The site on this DUF192 domain-containing protein mixes aromatic and aliphatic side chains with exposed backbone and a few acidic groups, spread over strands and loops. An antibody Fv must cover the oily surface without stranding polar groups away from water. All structures and binding effects described here are predicted by computation, not measured.

Target: MFRRSVPDGYALVFPFDGADTQWLHMLFVPFAIDALWLVDGEVRKRKRLAPFVGLGRGRADTVVELPAGAADGVSVGDEVRLVE

Starting Fv: VH: QVQLQQSDAELVKPGASVKISCKASGYRYSFALIHWVKQKPEQGLEWIGYIYTYNDETKYNEKFKGKATLTADKSSSTAYMQLNSLTSEDSAVYFCKMEPPSYWGQGTTLTVSS VL: DIVMTQSQKFMSTSLGNRVSVTCKASQNIKILLAWFQQKPGQSPKTLIYSASNRYSGVPDRFTGSGSGTDFTLTINNVQSEDLAEYFCQQYTTPPPTFGGGTKLEIK

Computed backbone of the complex, before any changes:
């Protein structure tokens, strides 16, 4: 398990009340992004979502969106936290 | 639990400018991609443009270049749209929309009255 | 710009019926089409993306079909809460453009 720190200004973070299935679609997003689905800070899914047609689904209490490439080297099972 | 809260309805005179706000809450830090859409009664919807807050990149529908200016303030998680040189054709409901995932603001009604 | 045409401006139906809302693109947009629902006094809500995929939380009685230039939103077993205006939107080429809308009334 690897610990990763993500600068708060680099990411869009969506916290949820408890873990549940969370969908992301790329409707009208004209560039790729990297998405992480977290449960208790642990990466349960990582996916690069293609422009316009990208679709992601995962169990999460937190979804993190990053610029494409920013999640390179992040693996399922890694611990992620946000830092300023 | 993400919410986009837009500023209140505006009644303005022709020739004025207005700045509509769209404040995001229910998540940490900046919003990624904010679109703006115009809706006139009985005439449907028009895309105005977007702002991507990671790099402040904007794209505009050519019809709205010079009319609309999109900005954002990351510290307050607020996006803004300024509309200049208002005419009655600018009377509409304006929506902001975050992507992804899709969250819509409640809309801001602008009435430009002679 | 790509023109999106919804030839039916108004439709009226009864509870439990099946209705189809059509949308035609002025050029091939493959499957890059979305459907939105807007209830009176509310903001739009995404129903369908990529022509046929339901957005999260959308009842399965809403189905989308079509590709290329001709698209259909079908509402099976119409419910009273389906009173709304329905818009299609293409997102292949900027600017993204919307159809003129179809208002559905429930008797």
């Amino acid at each position: 398990m690897f610990r990763r720190s993500v600068p708060d200004g680099y990411a869009l973070v969506f916290p949820f009340d408890g873990a549940d299935t969370q969908w992301l679609h790329m409707l009208f997003v004209p560039f790729a992004i990297d998405a992480l689905w977290l449960v208790d800070g642990e990466v349960r899914k990582r996916k690069r979502l293609a422009p316009f047609v990208g679709l992601g689904r995962g169990r999460a209490d937190t979804v993190v969106e990053l610029p494409a490439g920013a999640a390179d080297g992040v693996s399922v099972g890694d611990e992620v936290r946000l830092v300023e | 639990q993400v919410q986009l809260q837009q500023s209140d309805a505006e009644l303005v005179k022709p020739g004025a400018s207005v700045k509509i706000s769209c404040k995001a809450s229910g998540y940490r830090y900046s919003f990624a991609l904010i679109h703006w859409v115009k809706q006139k009664p009985e005439q449907g919807l028009e895309w105005i443009g977007y702002i991507y807050t990671y790099n402040d990149e904007t794209k505009y529908n050519e019809k709205f270049k010079g009319k609309a200016t999109l900005t954002a303030d990351k510290s307050s998680s607020t996006a803004y749209m300024q509309l200049n040189s208002l005419t009655s054709e600018d009377s509409a409901v304006y929506f902001c929309k975050m992507e992804p995932p899709s969250y819509w603001g409640q809309g801001t009604t602008l009435t430009v009255s002679s | 710009d790509i023109v999106m045409t919804q030839s039916q401006k108004f439709m009226s139906t009864s509870l439990g019926n099946r209705v189809s809302v059509t949308c035609k693109a002025s050029q091939n947009i493959k499957i890059l089409l979305a459907w939105f629902q807007q209830k009176p006094g509310q903001s739009p809500k995404t129903l369908i993306y990529s022509a046929s995929n339901r957005y999260s939380g959308v009842p399965d009685r809403f189905t989308g079909s079509g590709s290329g230039t001709d698209f259909t939103l079908t509402i099976n077993n119409v419910q009273s809460e389906d009173l709304a205006e329905y818009f299609c939107q293409q997102y292949t080429t900027p600017p993204p453009t919307f159809g003129g809308g179809t208002k559905l009334e429930i008797k």

Numbering runs sequentially along each chain rather than following an antibody convention.

## Mutant 1: CDR-H1 and CDR-H3

The bottom line on heavy-chain Arg28Met + Pro101Tyr is poorer predicted binding than the starting design. Arg28 originally forms a salt bridge with target Asp8, while Pro101 rests on target Phe14 and Leu24. The mutant cannot be placed reliably on the target, so its contacts offer no explanation. The starting Fv remains the working design.

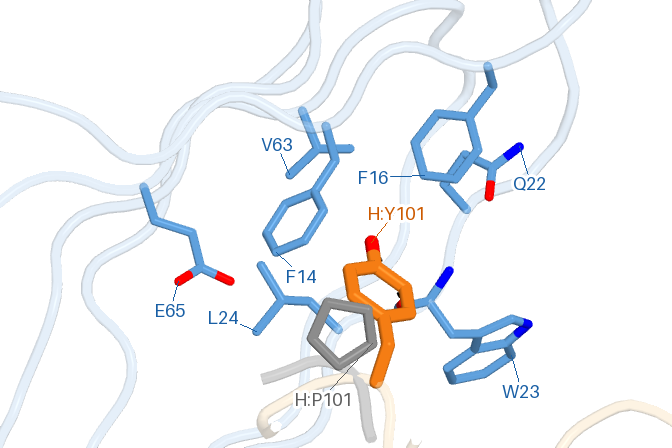
Heavy-chain Pro101Tyr, with the old side chain gray, the new one orange, and target residues including Phe14 and Leu24 blue. Throughout, dashed lines are the polar contacts of just the one model drawn; the text goes by what most predictions agree on, which may be fewer bonds.

## Mutant 2: CDR-L3

Predicted affinity for light-chain Gln89Ala + Gln90Asn goes up. Gln89 lies against target Phe28, whereas Ala89 and Asn90 only graze it, and light-chain Leu32 gains contact with target Phe52. Shorter side chains may leave more room for the target's Phe28 ring, though neither replacement is isolated. Both enter the working design.

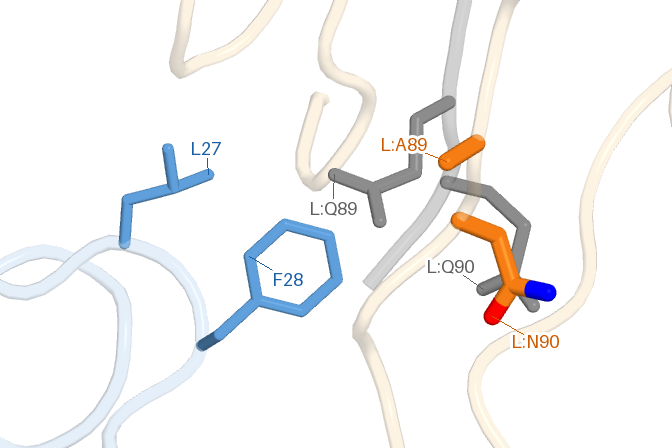
Light-chain Gln89Ala + Gln90Asn beside target Leu27 and Phe28.

## Mutant 3: CDR-L3

Compared with the working design, light-chain Pro96Phe is predicted to bind better. Proline contacts only target Phe28, while phenylalanine reaches target Phe52 as well. Light-chain Ala34 also meets target Phe28. The larger ring probably buries more nonpolar surface between the target's aromatic loop residues, and it is carried forward.

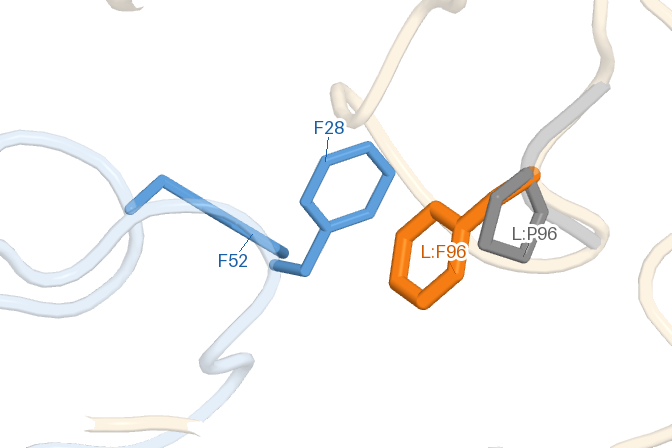
Light-chain Pro96Phe with target Phe28 and Phe52.

## Mutant 4: CDR-H3

For heavy-chain Pro101Asp, the computed result is poorer binding. Aspartate hydrogen-bonds to the backbone of target His25, but gives up proline's contact with target Phe14 and sits near target Glu65. Lost packing and repulsion between the carboxylates plausibly outweigh the new bond. Proline stays.

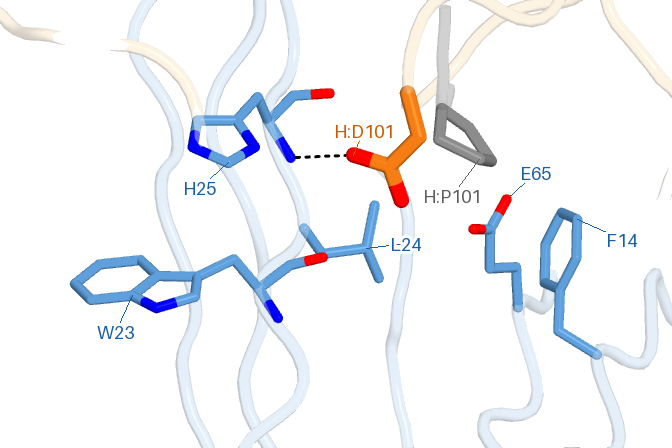
Heavy-chain Pro101Asp near target Phe14, His25 and Glu65.

## Mutant 5: CDR-H1 and CDR-H2

Predicted affinity falls with heavy-chain Phe31Ile + Tyr50Ala. Ile31 preserves contact with target Tyr10 and Ala11 and adds target Leu12, but Ala50 no longer reaches target Pro30. Light-chain Leu32 also leaves target Phe52. Aromatic rings pack well against proline, so losing the tyrosine is a plausible cost. The pair is discarded.

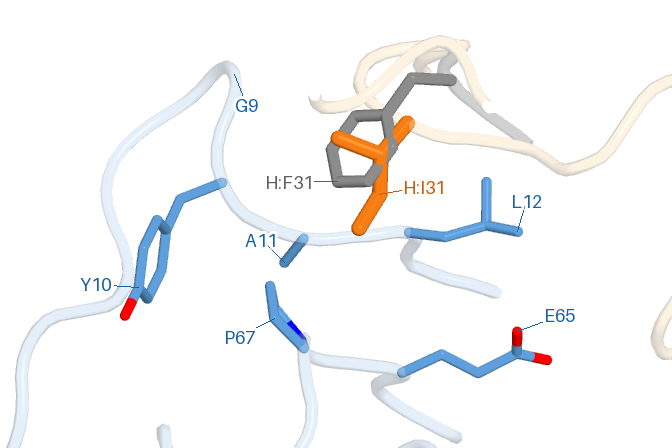
Heavy-chain Phe31Ile beside target Tyr10, Ala11 and Leu12.

## Mutant 6: CDR-H1 and CDR-L1

Against the working design, heavy-chain Leu33Val + light-chain Leu32Phe is modelled as binding far worse. The shorter Val33 keeps target Phe31 but loses target Val29, and light-chain position 32 shifts from target Phe52 to Val53. Either change could loosen the nonpolar fit, and neither is kept.

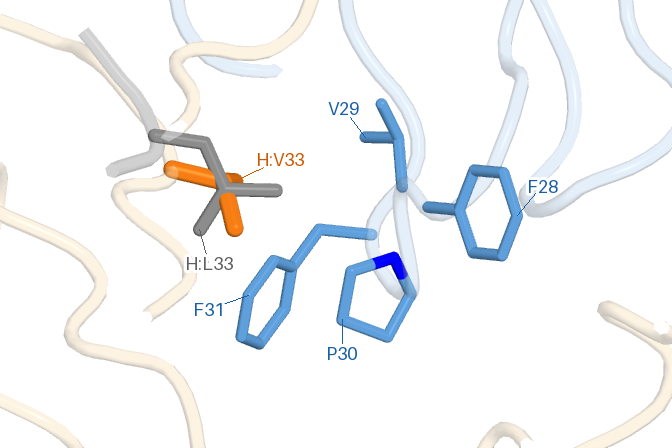
Heavy-chain Leu33Val with target Val29 and Phe31.

## Mutant 7: CDR-H1 and CDR-H2

The verdict on heavy-chain Leu33Tyr + Tyr52Trp is much poorer predicted binding. Tyr33 adds target Pro30 to leucine's contacts, but Trp52 loses the hold that tyrosine has on target Phe31, and light-chain Ala34 parts from target Phe28. Enlarging both residues may crowd this target loop. The working design is unchanged.

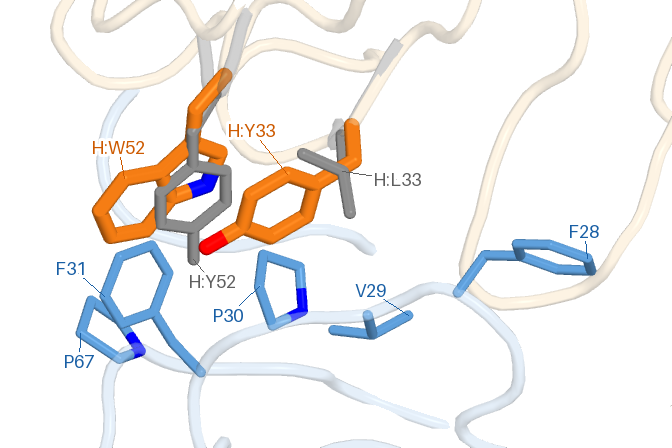
Heavy-chain Leu33Tyr + Tyr52Trp around target Val29, Pro30 and Phe31.

## Mutant 8: CDR-H1 and CDR-L3

Predicted affinity rises with heavy-chain Tyr29His + light-chain Asn90Ile. Both positions merely brush the target before and after. Elsewhere, heavy-chain Pro101 and Tyr103 gain target Leu24 and Phe14, respectively, and light-chain Tyr49 gains target Leu55, while some light-chain packing on target Phe28 and Phe52 disappears. Direct contacts do not explain the gain, which may reflect a resettling of the Fv. Both replacements join the working design.

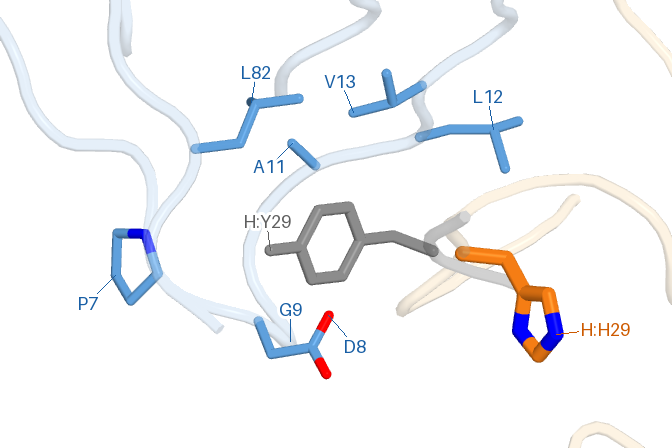
Heavy-chain Tyr29His near target Asp8, Ala11 and Leu12.

## Mutant 9: CDR-H3 and light-chain framework

Set against the working design, heavy-chain Pro100Arg + light-chain Tyr49Trp is predicted to bind far worse. Arg100 gains a salt bridge to target Glu65 and a hydrogen bond to the target His25 backbone, but drops target Met26. Trp49 adds target Trp23. Meanwhile, heavy-chain Arg28, Phe31 and Met98 each lose an interaction, suggesting that the added bulk displaces other parts of the interface. Neither replacement is retained.

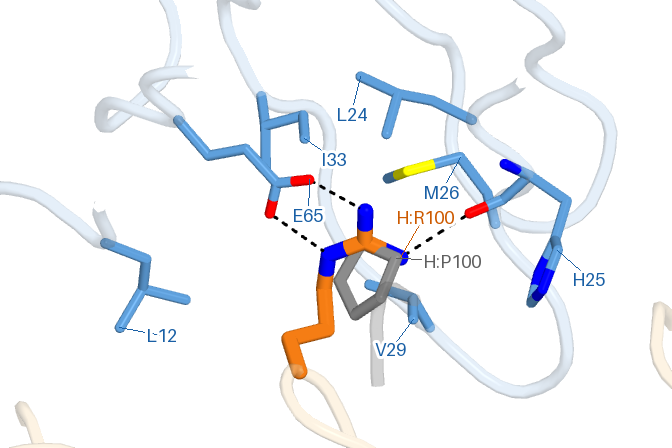
Heavy-chain Pro100Arg among target His25, Met26, Val29 and Glu65.

## Mutant 10: CDR-H1 and CDR-H3

On balance, heavy-chain Tyr27Lys + Met98Asn leaves predicted binding about the same. The polar replacements abandon target Leu12 and Phe14, respectively, and other CDR-H1 contacts recede. Heavy-chain Pro101 picks up target Leu12 and heavy-chain Glu99 meets target Phe28, which may compensate. The working design stands.

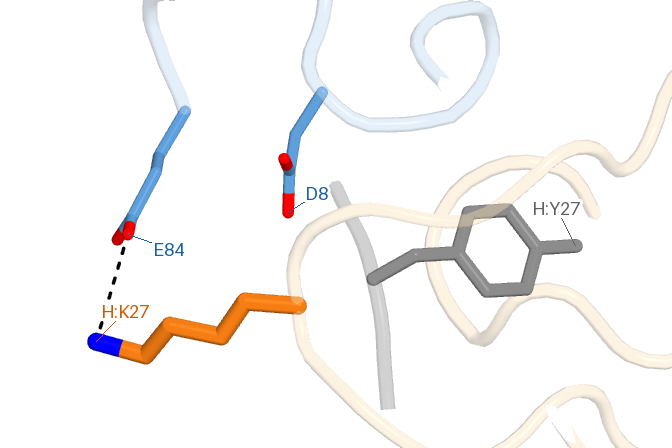
Heavy-chain Tyr27Lys with target Asp8 and Glu84, the old binder superimposed on the new pose.

## Mutant 11: CDR-H1 and CDR-L3

Predicted affinity drops sharply with heavy-chain Phe31His + light-chain Phe96Leu. His31 gains a hydrogen bond to the target Tyr10 backbone but loses target Leu66. Leu96 keeps target Phe28 without reaching target Phe52, and light-chain Tyr91 loses its backbone bond to target Phe28. This fits the benefit of the ring in mutant 3, although the histidine may share the blame. Both phenylalanines stay.

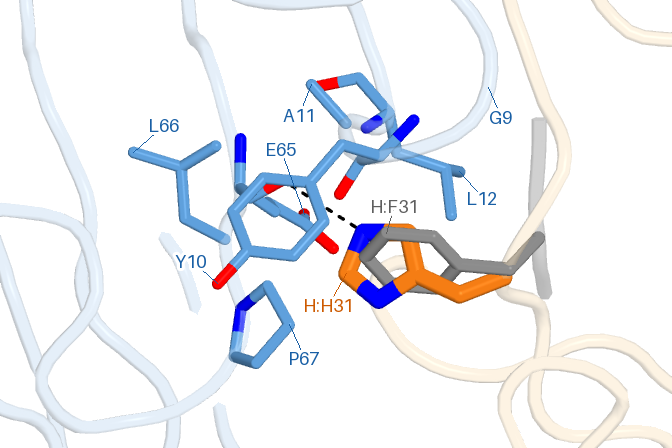
Heavy-chain Phe31His beside target Tyr10, Ala11, Leu66 and Pro67.

## Mutant 12: Light-chain framework and CDR-L3

Relative to the working design, light-chain Tyr49Arg + Tyr91Trp has far worse computed binding. Tyr49 covers target His25, Leu27 and Leu55, and Tyr91 lies against target Leu27 and Phe28. The replacements bring charge and bulk to this largely nonpolar patch, but no dependable structure emerges to show the cause. The pair is set aside.

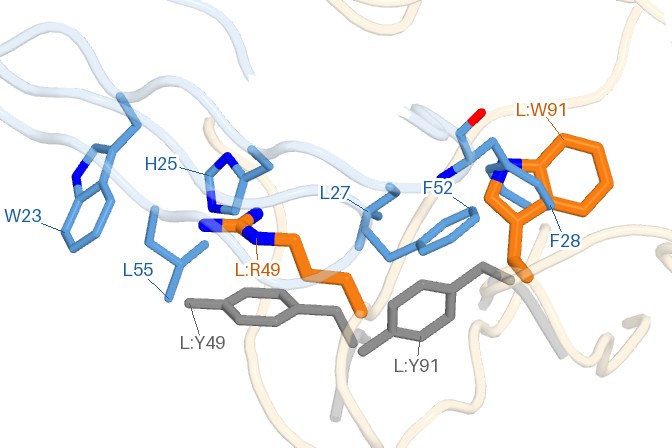
Light-chain Tyr49Arg + Tyr91Trp overlaid on the earlier design's pose, near target His25, Leu27 and Phe28.

## Mutant 13: CDR-L3

The bottom line on light-chain Thr92Gly is essentially unaffected predicted binding. Threonine rests against target Phe52, which glycine hardly reaches. That contact appears dispensable, perhaps because light-chain Phe96 also covers the ring. With no gain from the change, threonine stays.

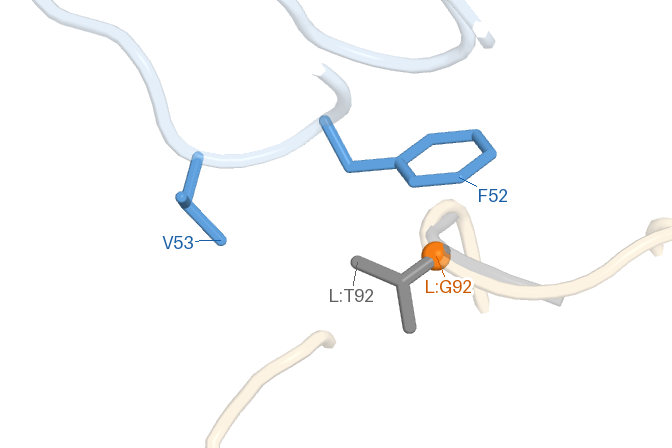
Light-chain Thr92Gly with target Phe52 and Val53.

## Mutant 14: CDR-H1 and CDR-L3

Predicted affinity falls steeply with heavy-chain Ser30Ala + light-chain Tyr91Val. Serine hydrogen-bonds to the backbone of target Tyr10 and Ala11, whereas alanine lacks the hydroxyl and makes only glancing contact. Val91 still touches target Phe28 but loses the backbone bond to it, along with packing on target Leu27. Either loss could be responsible, and neither replacement is adopted.

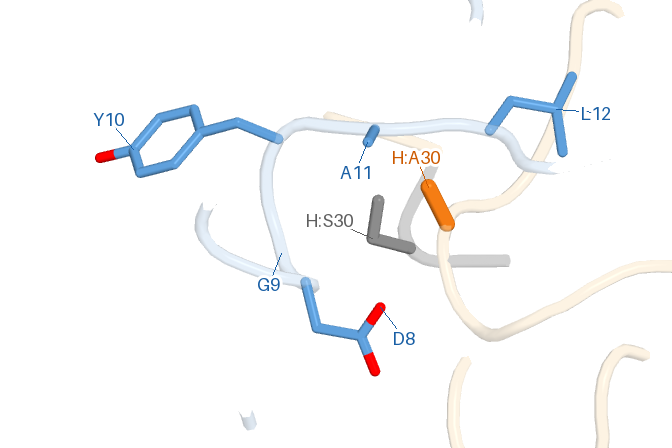
Heavy-chain Ser30Ala alongside target Gly9, Tyr10 and Ala11.

## Mutant 15: CDR-H3 and CDR-L2

Compared with the working design, heavy-chain Pro101Asp + light-chain Ser56Tyr is expected to bind far worse. Asp101 again trades target Phe14 for hydrogen bonding to the target His25 backbone. Tyr56 makes fuller contact with target Trp23, but light-chain Tyr49 loses target His25. Mutant 4 implicates the aspartate, while the tyrosine's own effect is unresolved. Both are dropped.

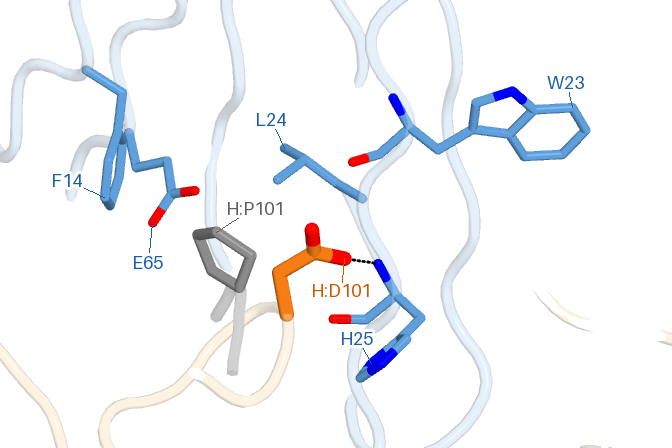
Heavy-chain Pro101Asp with target Phe14, Leu24 and His25.

## Mutant 16: CDR-H1 and light-chain framework

For heavy-chain Phe31Trp + light-chain Tyr49Leu, the modelled outcome is poorer binding. Trp31 bonds to the target Tyr10 backbone and finds new neighbours, but leaves target Ala11, Leu66 and Pro67. Heavy-chain Tyr54 also loses target Pro67. Leu49 keeps tyrosine's partners, so the bulky indole is the more visible suspect, although it is not tested alone. Neither replacement is kept.

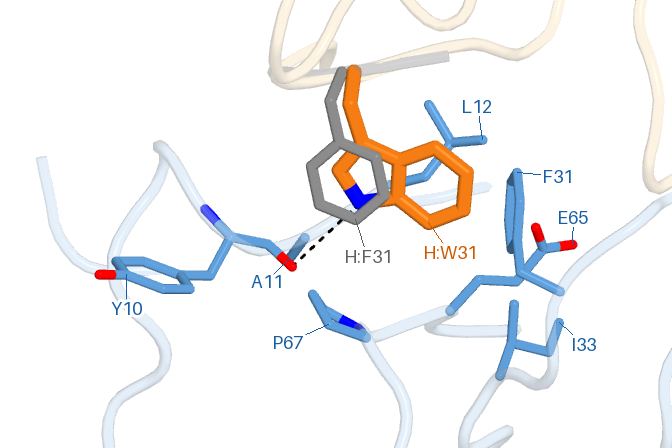
Heavy-chain Phe31Trp among target Tyr10, Leu12, Glu65 and Pro67.

## Mutant 17: CDR-H1 and CDR-L3

Predicted affinity stays about level with heavy-chain Arg28His + light-chain Ile90Leu. In the working design, Arg28 pairs with target Glu84 and shares a backbone bond with target Val13. His28 instead lies against target Val13 and Leu82, while Leu90 skims target Phe28 as isoleucine does. The salt bridge seems replaceable, as is common where water competes for charges. The pair is not carried forward.

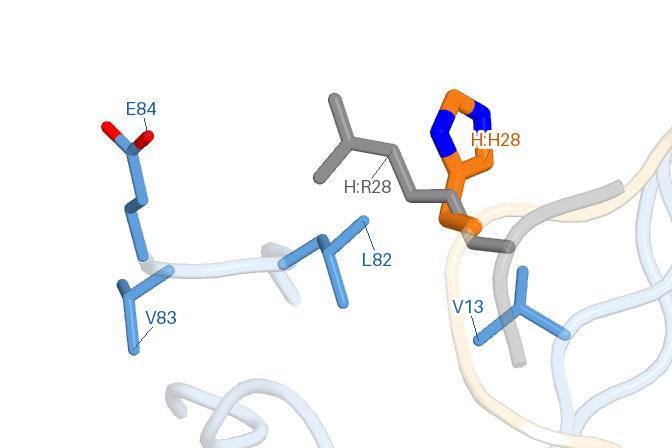
Heavy-chain Arg28His near target Val13, Leu82 and Glu84.

## Mutant 18: CDR-H2 and CDR-L3

Against the working design, heavy-chain Tyr50Glu + light-chain Tyr91Phe is predicted to bind far worse. Phe91 preserves tyrosine's packing and backbone bond, whereas Glu50 scarcely reaches target Pro30. Exchanging a ring for a carboxylate beside this nonpolar loop is the likelier cause, consistent with the loss of that ring in mutant 5. Both tyrosines stay.

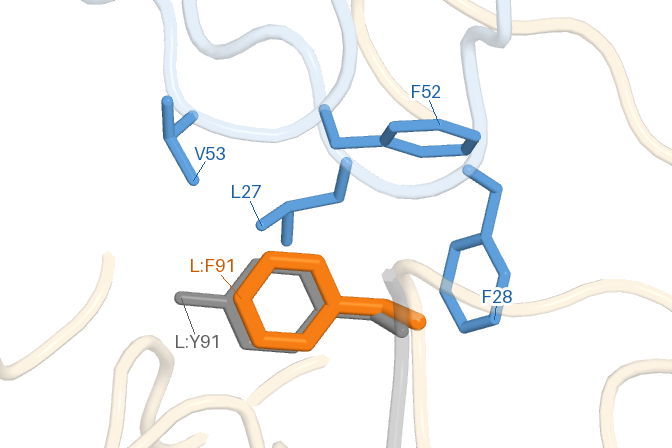
Light-chain Tyr91Phe beside target Leu27 and Phe28.

## The resulting design

The best design overall is mutant 8, carrying heavy-chain Tyr29His and light-chain Gln89Ala + Gln90Ile + Pro96Phe. Its predicted binding is far better than that of the starting Fv, with moderate confidence in the modelled interface.

Final Fv: VH: QVQLQQSDAELVKPGASVKISCKASGYRHSFALIHWVKQKPEQGLEWIGYIYTYNDETKYNEKFKGKATLTADKSSSTAYMQLNSLTSEDSAVYFCKMEPPSYWGQGTTLTVSS VL: DIVMTQSQKFMSTSLGNRVSVTCKASQNIKILLAWFQQKPGQSPKTLIYSASNRYSGVPDRFTGSGSGTDFTLTINNVQSEDLAEYFCAIYTTPPFTFGGGTKLEIK

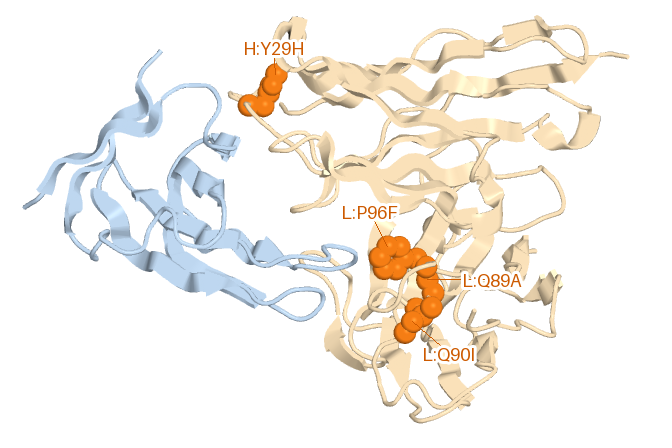
The whole final complex, with the target pale blue, the binder pale orange and side chains that differ from the start as orange spheres.

## What this target wants

The predictions favor a close nonpolar fit around target Phe28 and Phe52. Phenylalanine at light-chain position 96, touching both, is the only improvement isolated by a single replacement. Paired replacements support a small residue at light-chain position 89, an aliphatic one at 90 and a tyrosine-sized ring at 91, with light-chain Tyr49 retained over target His25, Leu27 and Leu55.

On the heavy chain, they favor Pro101 against target Phe14 and Leu24. Less directly, they support heavy-chain Pro100, Leu33, Tyr50 and Tyr52 around target Val29 to Phe31, and heavy-chain Ser30 and Phe31 as a small hydrogen-bonding residue and a nonpolar ring beside target Tyr10 and Ala11. Heavy-chain positions 27, 28 and 98 and light-chain position 92 appear more tolerant.

The predictions argue against new charges at heavy-chain positions 50, 100 and 101, against shortening the side chains that cover target Val29 and Pro30, and against enlarging fitted rings to tryptophan. An added hydrogen bond or salt bridge does not appear to repay the loss of central packing.